User: The target is pyruvate kinase from Enterobacteriaceae, possibly a single domain, and the binder is a nanobody.

Target: LPVSALTDKDRSDLDAALNAGVDWIAVSFVQRPEDVAEVKKIARGRASVMAKIEKPQAVARLGEIMEIADALMV

Starting design: QVQLQESGGGLVQPGGSLRLSCAASGRTSSVNSTSWFRQAPGKEREFVAVAIGGFTNIFYADSVQGRFTVSRDDAKNTVYLQMNSLKPEDTAVYYCAIKVITPGRFGSLYWGQGTQVTVSS

Here is the predicted structure of the unmutated complex.
């Protein structure tokens, strides 16, 4: 399930998908470690979280992102 | 269990070059990324470079861009960090790390033991 920025509706949609049993969440347009951390907090272990590295800002903090995310993709 | 061992560190003059090696042993289910980090005395460990998706996409920290190059030798199960135009601020213990994912499990980051690089007159 790709996500990028979370509104209240996006959080509700994400929670519903997690309850339906998706295995992976891919977070697009990651800029900061907090973008991945928020999704992991919502997931609460129900799914693995992949960070898509496509923004220059993410490269500047890639070490932190790598420690939070379960996997990286481009 | 995966084990990583770095080698190739040493003492070098500013402007010099070194090539570090990261030899992997043991079993992995799936390697998602291979990376290099470094830690200078009294500082937090910092990102140097990462290869994602079997070395098709490689990213470097701004501080090393254009001077450091990541490569691999699949036959030897070894990853290299070529460091050119070395500066005193590159002095650190260098670590390799891999992120391994297994179907149905969360990804894990495995670290080597480190190799010392000292750039000094």
């Amino acid at each position: 399930l790709p996500v990028s920025a979370l509104t209240d509706k996006d959080r509700s949609d994400l929670d519903a998908a997690l309850n339906a049993g998706v295995d992976w969440i891919a977070v697009s347009f990651v800029q900061r470690p907090e973008d991945v951390a928020e999704v992991k907090k919502i997931a609460r272990g129900r799914a693995s979280v992949m960070a898509k590295i496509e923004k220059p800002q993410a490269v500047a903090r890639l070490g932190e992102i790598m420690e939070i995310a379960d996997a990286l993709m481009v | 269990q995966v084990q990583l061992q770095e080698s190739g560190g040493g003492l070098v003059q500013p402007g010099g070059s070194l090539r570090l090696s990261c030899a992997a042993s043991g079993r992995t289910s799936s390697v998602n990324s291979t990376s290099w980090f470094r830690q200078a005395p009294g500082k937090e460990r910092e990102f140097v470079a990462v290869a994602i998706g079997g070395f098709t996409n490689i990213f470097y920290a701004d501080s090393v861009q254009g001077r450091f190059t990541v490569s691999r030798d699949d036959a030897k199960n070894t990853v290299y960090l070529q460091m050119n135009s070395l500066k005193p601020e590159d002095t650190a213990v260098y670590y390799c790390a891999i992120k391994v994912i297994t179907p149905g499990r969360f990804g894990s980051l495995y670290w080597g033991q480190g190799t010392q690089v000292t750039v000094s007159s």

How does the nanobody sit?

Model: The structures are computed, so every effect on binding is a prediction, not a measurement. Numbering is sequential along each chain, and residues are the binder's unless marked as the target's.

S35, F37, F47 and V50 cover the target helix bearing L62, G63 and M66. In CDR2, I52, N57 and F59 meet a hydrophobic patch including target L72 and V74. N32 in CDR1 and K99 in CDR3 hydrogen-bond to the target backbone, while F106 lies against target G45, A47, S48 and D70.

User: F59 rests on target I53, V59, L62 and V74. Can the first round's substitution, F59->K, be regarded as beneficial?

Model: No, it is predicted to be inconsequential, and F59 stays. Lysine only grazes target I53 and V74, but new packing by I52, I101 and L109 may compensate.

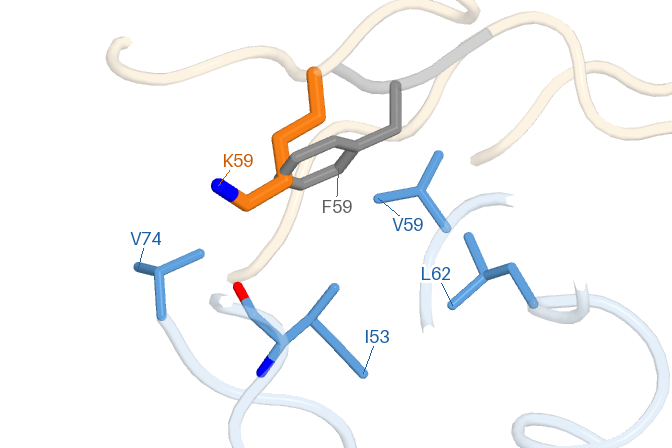
F59->K beside target I53, V59, L62 and V74, with the old side chain gray, the new one orange and the target blue. Here and below, any dashes link polar atoms that lie close in one sampled model; the text goes by what most predictions agree on, which may be fewer bonds.

User: S33 brushes target M66 and L72, N57 meets target V74, G104 has no steady contact, and R105 skims target S48. How do S33->A, N57->S, G104->R and R105->G together affect the bound state?

Model: It is predicted to be stabilised, making this the best design so far. A33 and S57 keep the old contacts, R104 grazes target S48, and the G105 backbone hydrogen-bonds to that serine. I101 gains packing on target A71, and L109 on target M66 and E67, while F47 leaves target M66. This round alone cannot apportion the credit.

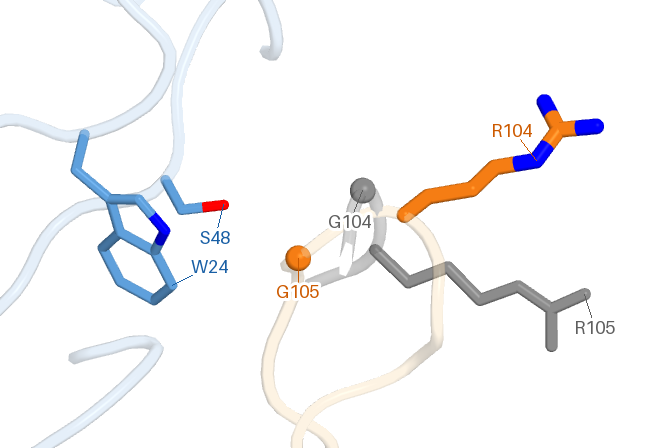
R105->G and G104->R with target W24 and S48.

User: N32 touches target A71 and bonds to the backbone of target L72, while L109 lies on target M66 and E67. Do N32->I and L109->W favour binding or disfavour it?

Model: They strongly disfavour it in the prediction and are dropped. No reliable pose emerges. Isoleucine cannot make asparagine's side-chain hydrogen bond, and tryptophan may crowd the helix, so either could be responsible.

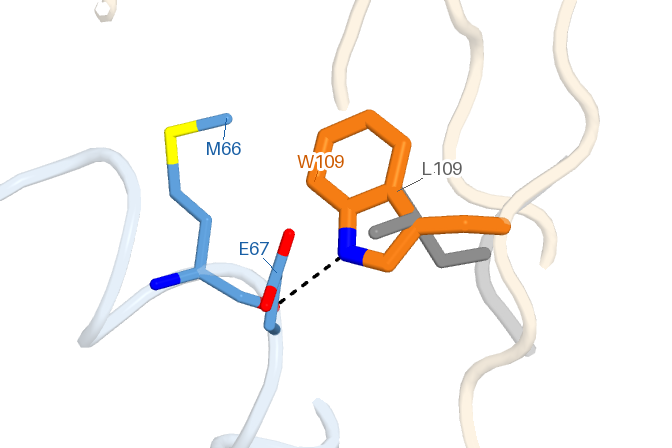
L109->W with target M66 and E67.

User: S57 sits against target V74. Is S57->D likely to harm binding?

Model: No, it is predicted to be neutral, and S57 stays. Aspartate keeps the same contact, suggesting a tolerant position.

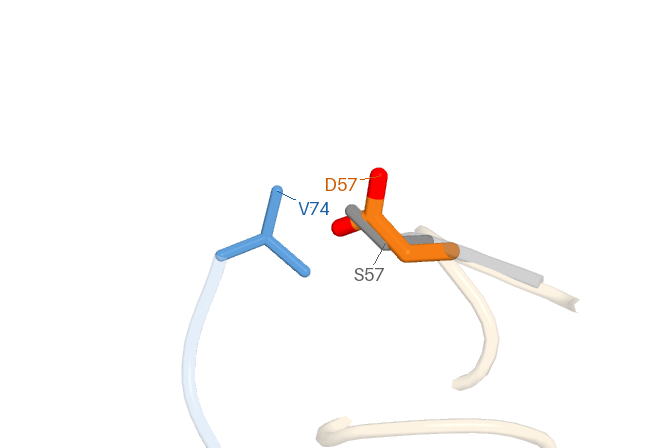
S57->D with target V74.

User: I101 contacts target W24 and A71, R104 grazes target S48, and V100 and T102 have no steady partner. Are V100->I, I101->L, T102->S and R104->G beneficial?

Model: No, the set is computed to be inconsequential and is not kept. L101 holds target A71 but not W24, G104 still grazes target S48, and the other two remain free. The changes are probably too conservative or peripheral to matter.

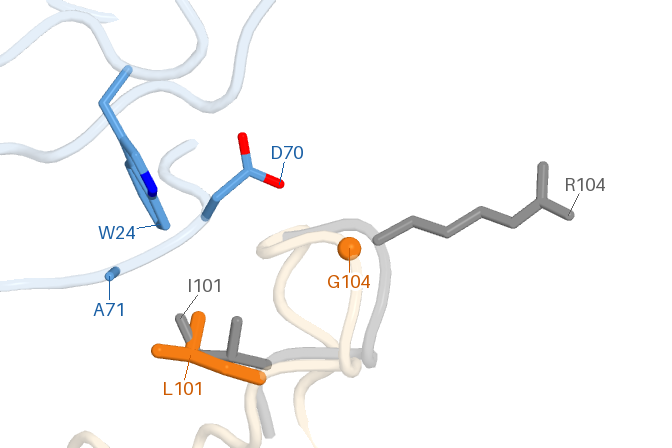
I101->L and R104->G with target W24, D70 and A71.

User: L109 leans on target M66 and E67. How would you characterise the impact of L109->R?

Model: The modelled bound state is greatly destabilised, so leucine stays. Arginine forms a salt bridge with target E67, but the pose shifts, and K99, I101 and F106 lose packing on target D70, A71 and G45 respectively. Accommodating the long, charged side chain apparently costs more than the bridge returns.

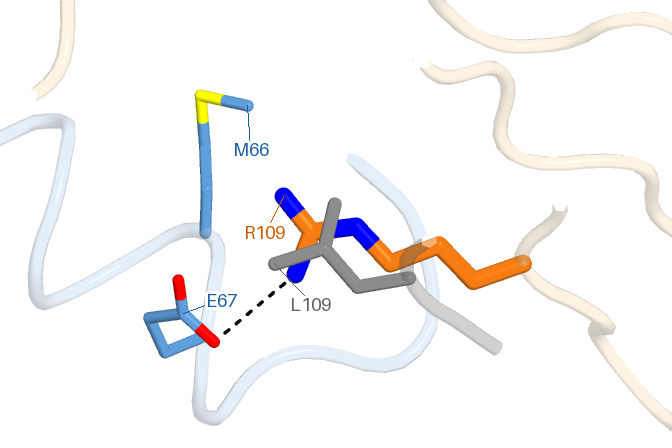
L109->R with target M66 and E67.

User: A33 lightly touches target M66 and L72. Does the reversal A33->S favour binding or disfavour it?

Model: It is predicted to disfavour it, and alanine stays. Serine makes the same light contacts and F47 regains target M66, so the contacts do not explain the loss. A hydroxyl may suit these hydrophobic neighbours less well.

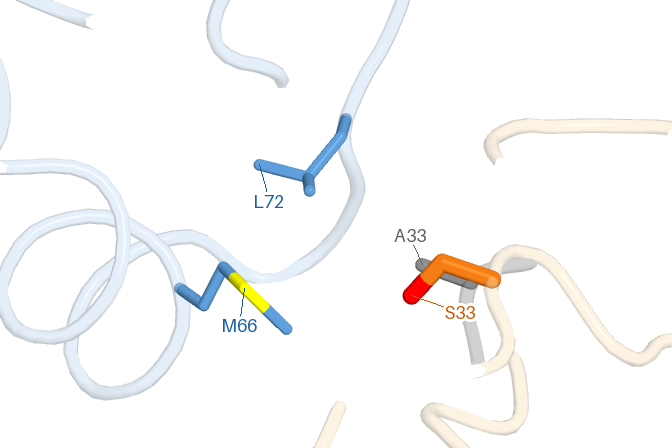
A33->S with target M66 and L72.

User: A97 grazes target M66, and the G105 backbone bonds to target S48. Are A97->V and G105->R likely to be harmful?

Model: No, they are expected to be neutral, and neither is kept. V97 still grazes target M66. R105 packs against target D23 and forms a salt bridge with it, while the binder's R45 loses its bridge to target E67. Gains and losses may cancel.

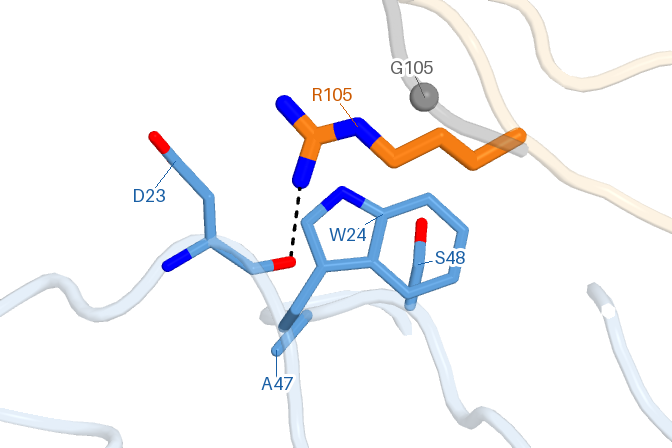
G105->R with target D23, W24, A47 and S48.

User: F106 covers target G45, A47 and S48. Can F106->Y be regarded as beneficial?

Model: No, it is inconsequential in the prediction, so F106 remains. Tyrosine only skims target G45, S48 and D70, suggesting that looser packing here is tolerable.

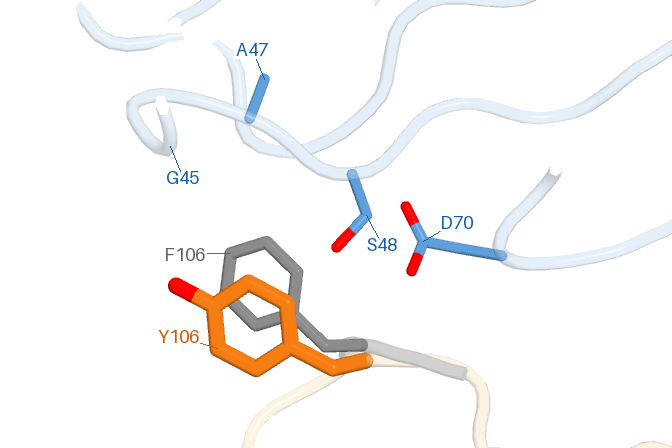
F106->Y with target G45, A47, S48 and D70.

User: S35 meets target M66, S57 target V74, and I101 target W24 and A71, while G105 bonds to target S48. What do S35->A, S57->R, I101->V and G105->A do to the bound state?

Model: It is computed to be essentially unaltered, and the set is left behind. The first three keep their partners, A105 loses the hydrogen bond, and I52 gains target I53. That bond seems dispensable in this combination.

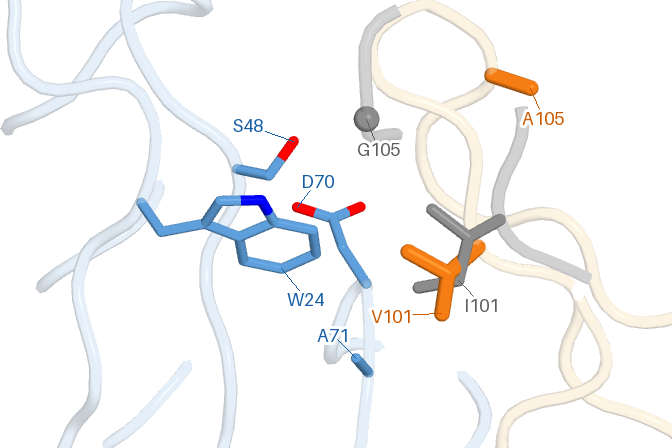
I101->V and G105->A with target W24, S48, D70 and A71.

User: S35, I101 and G105 start from those same contacts, and I98 has no steady one. Do S35->T, I98->V, I101->M and G105->D favour binding?

Model: They are predicted to disfavour it and are discarded. T35 keeps target M66, V98 stays free, M101 meets target M50 and A71, and D105 loses the hydrogen bond. I52 gains target I53, but L109 comes off target M66 and E67. That lost helix packing may be the cost, though no single substitution can be blamed.

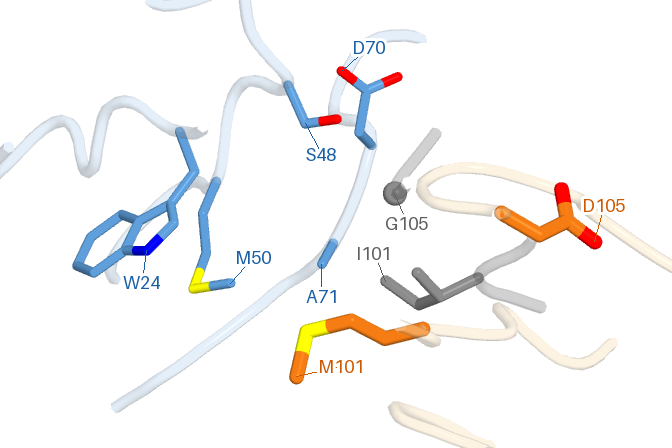
I101->M and G105->D with target W24, S48, M50, D70 and A71.

User: G54 has no lasting contact, and I101 rests on target W24 and A71. Are G54->D and I101->L likely to be harmful?

Model: No, they are predicted to be beneficial, and this becomes the best design so far. The contacts do not show why: D54 has no steady partner, L101 keeps only target A71, R45 loses its bridge to target E67, and F59 leaves target V74. Neither substitution is tested alone.

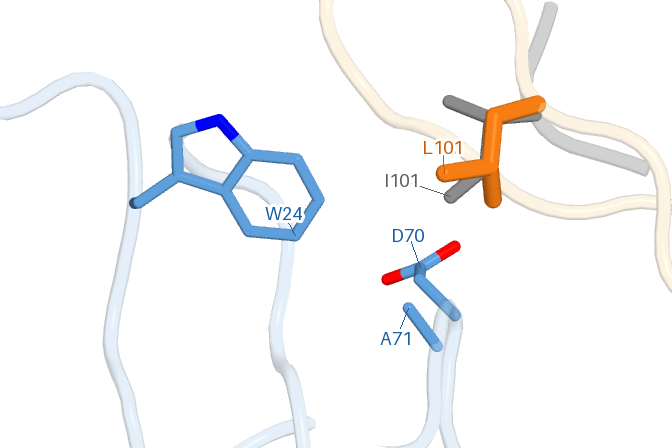
I101->L with target W24, D70 and A71.

User: N32 holds target A71 and the L72 backbone, I52 meets target L72 and V74, R104 brushes target S48, and F106 covers target G45, A47 and S48. Are N32->E, I52->V, R104->P and F106->L beneficial?

Model: No, they are predicted to be severely detrimental, and none is kept. E32 retains target A71 without the hydrogen bond, V52 meets target L72 and M73, P104 loses contact, and L106 only skims target K40, S48 and D70. F59 and L101 gain target V74 and W24 respectively. Losing both the bond and the aromatic packing is a plausible cause.

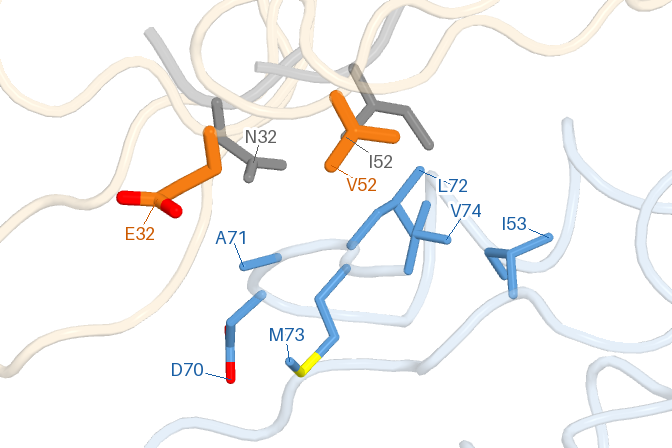
I52->V and N32->E with target I53, D70, A71, L72, M73 and V74.

User: The G107 backbone hydrogen-bonds to target D70. How would you characterise the impact of G107->K?

Model: The modelled bound state is destabilised, so glycine stays. Lysine finds no steady partner, and F106 loses target G45, A47 and S48, although R45, F59 and L101 gain contacts. Glycine probably permits a loop shape that places both the backbone and the neighbouring ring.

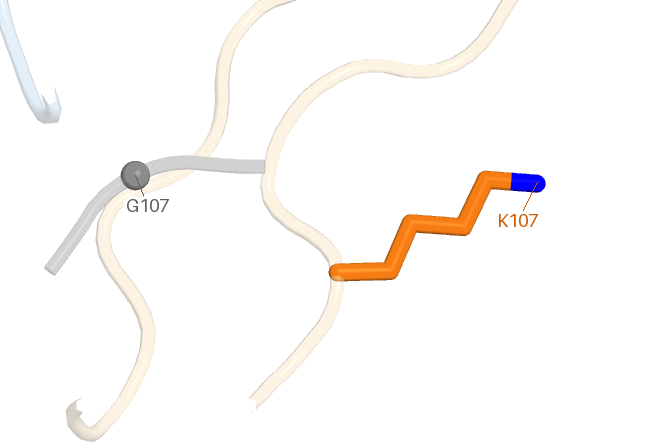
G107->K, with the old binder laid onto the new pose and no target residue near enough to draw.

User: S35 presses against target M66. Does S35->G favour binding or disfavour it?

Model: It is predicted to favour it, giving a new best design so far. Glycine hardly touches target M66, but A33 now packs there, R45 regains its bridge to target E67, and F59 returns to target V74. Removing the side chain may let the helix settle more snugly.

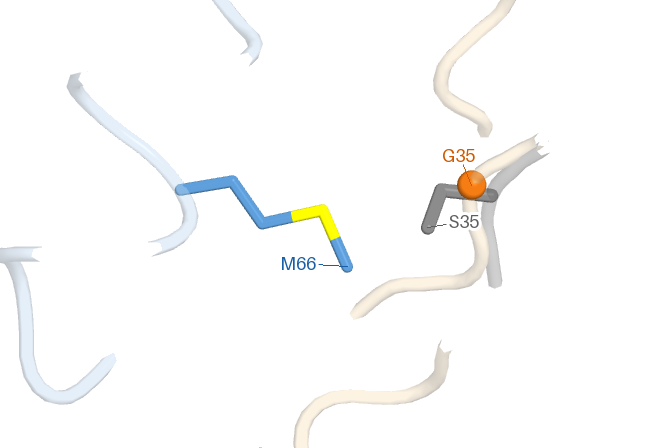
S35->G with target M66.

User: A33 now rests on target M66, while V100, T102 and S108 lack steady contacts. Are A33->S, V100->I, T102->D and S108->E likely to be harmful?

Model: No, they are expected to be neutral, and are not adopted. S33 only brushes target M66 and L72, the others remain free, and K99 loses a bond to the backbone of target E67. The accompanying substitutions or changed background may mask serine's earlier cost.

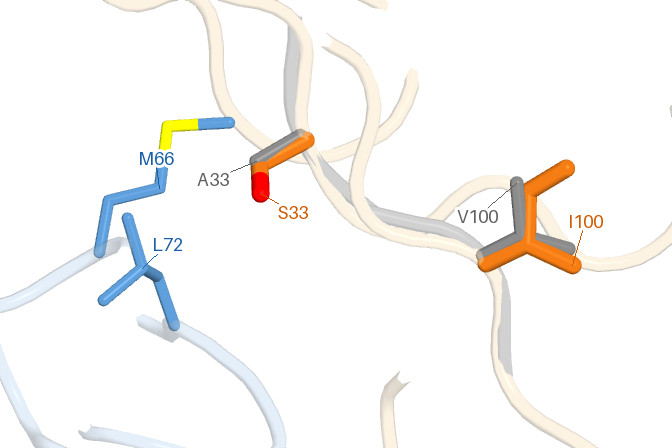
A33->S and V100->I with target M66 and L72.

User: Which design is best overall?

Model: The one from the S35->G round, which also carries S33->A, G54->D, N57->S, I101->L, G104->R and R105->G. It is predicted to be far better than the start, with a confidently modelled interface.

Final design: QVQLQESGGGLVQPGGSLRLSCAASGRTSSVNATGWFRQAPGKEREFVAVAIGDFTSIFYADSVQGRFTVSRDDAKNTVYLQMNSLKPEDTAVYYCAIKVLTPRGFGSLYWGQGTQVTVSS

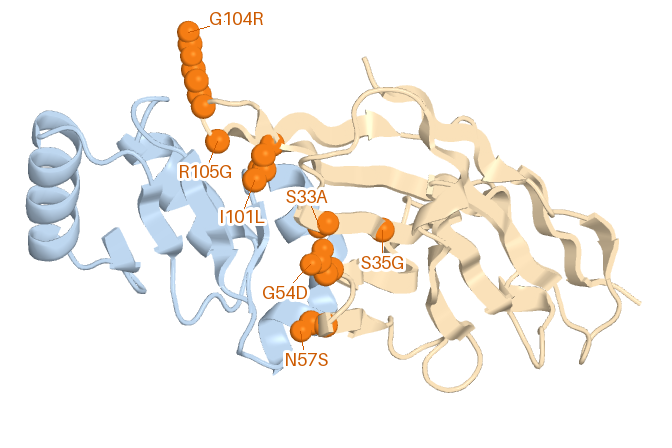
The final complex, with the target pale blue, the binder pale orange and side chains that differ from the start as orange spheres.

User: What does this target want from a binder?

Model: The predictions favour hydrophobic cover around target L62, G63 and M66, supplied by F37, F47 and V50, with small residues alongside: glycine at 35 and, less consistently, alanine at 33. L109 and W111 lie against target E67, which pairs with R45, while I52 and F59 cover target L72 and V74.

They also favour keeping the hydrogen bonds from N32 and K99 to the target backbone, and glycine at 107 next to an aromatic residue at 106. K99 is never varied, however, and N32 changes only in combination. Positions 57 and 59 appear more forgiving.

They argue against arginine at 109 and lysine at 107, and, with less certainty, against tryptophan at 109 or replacing N32. A new salt bridge is not expected to repay a disturbed fit.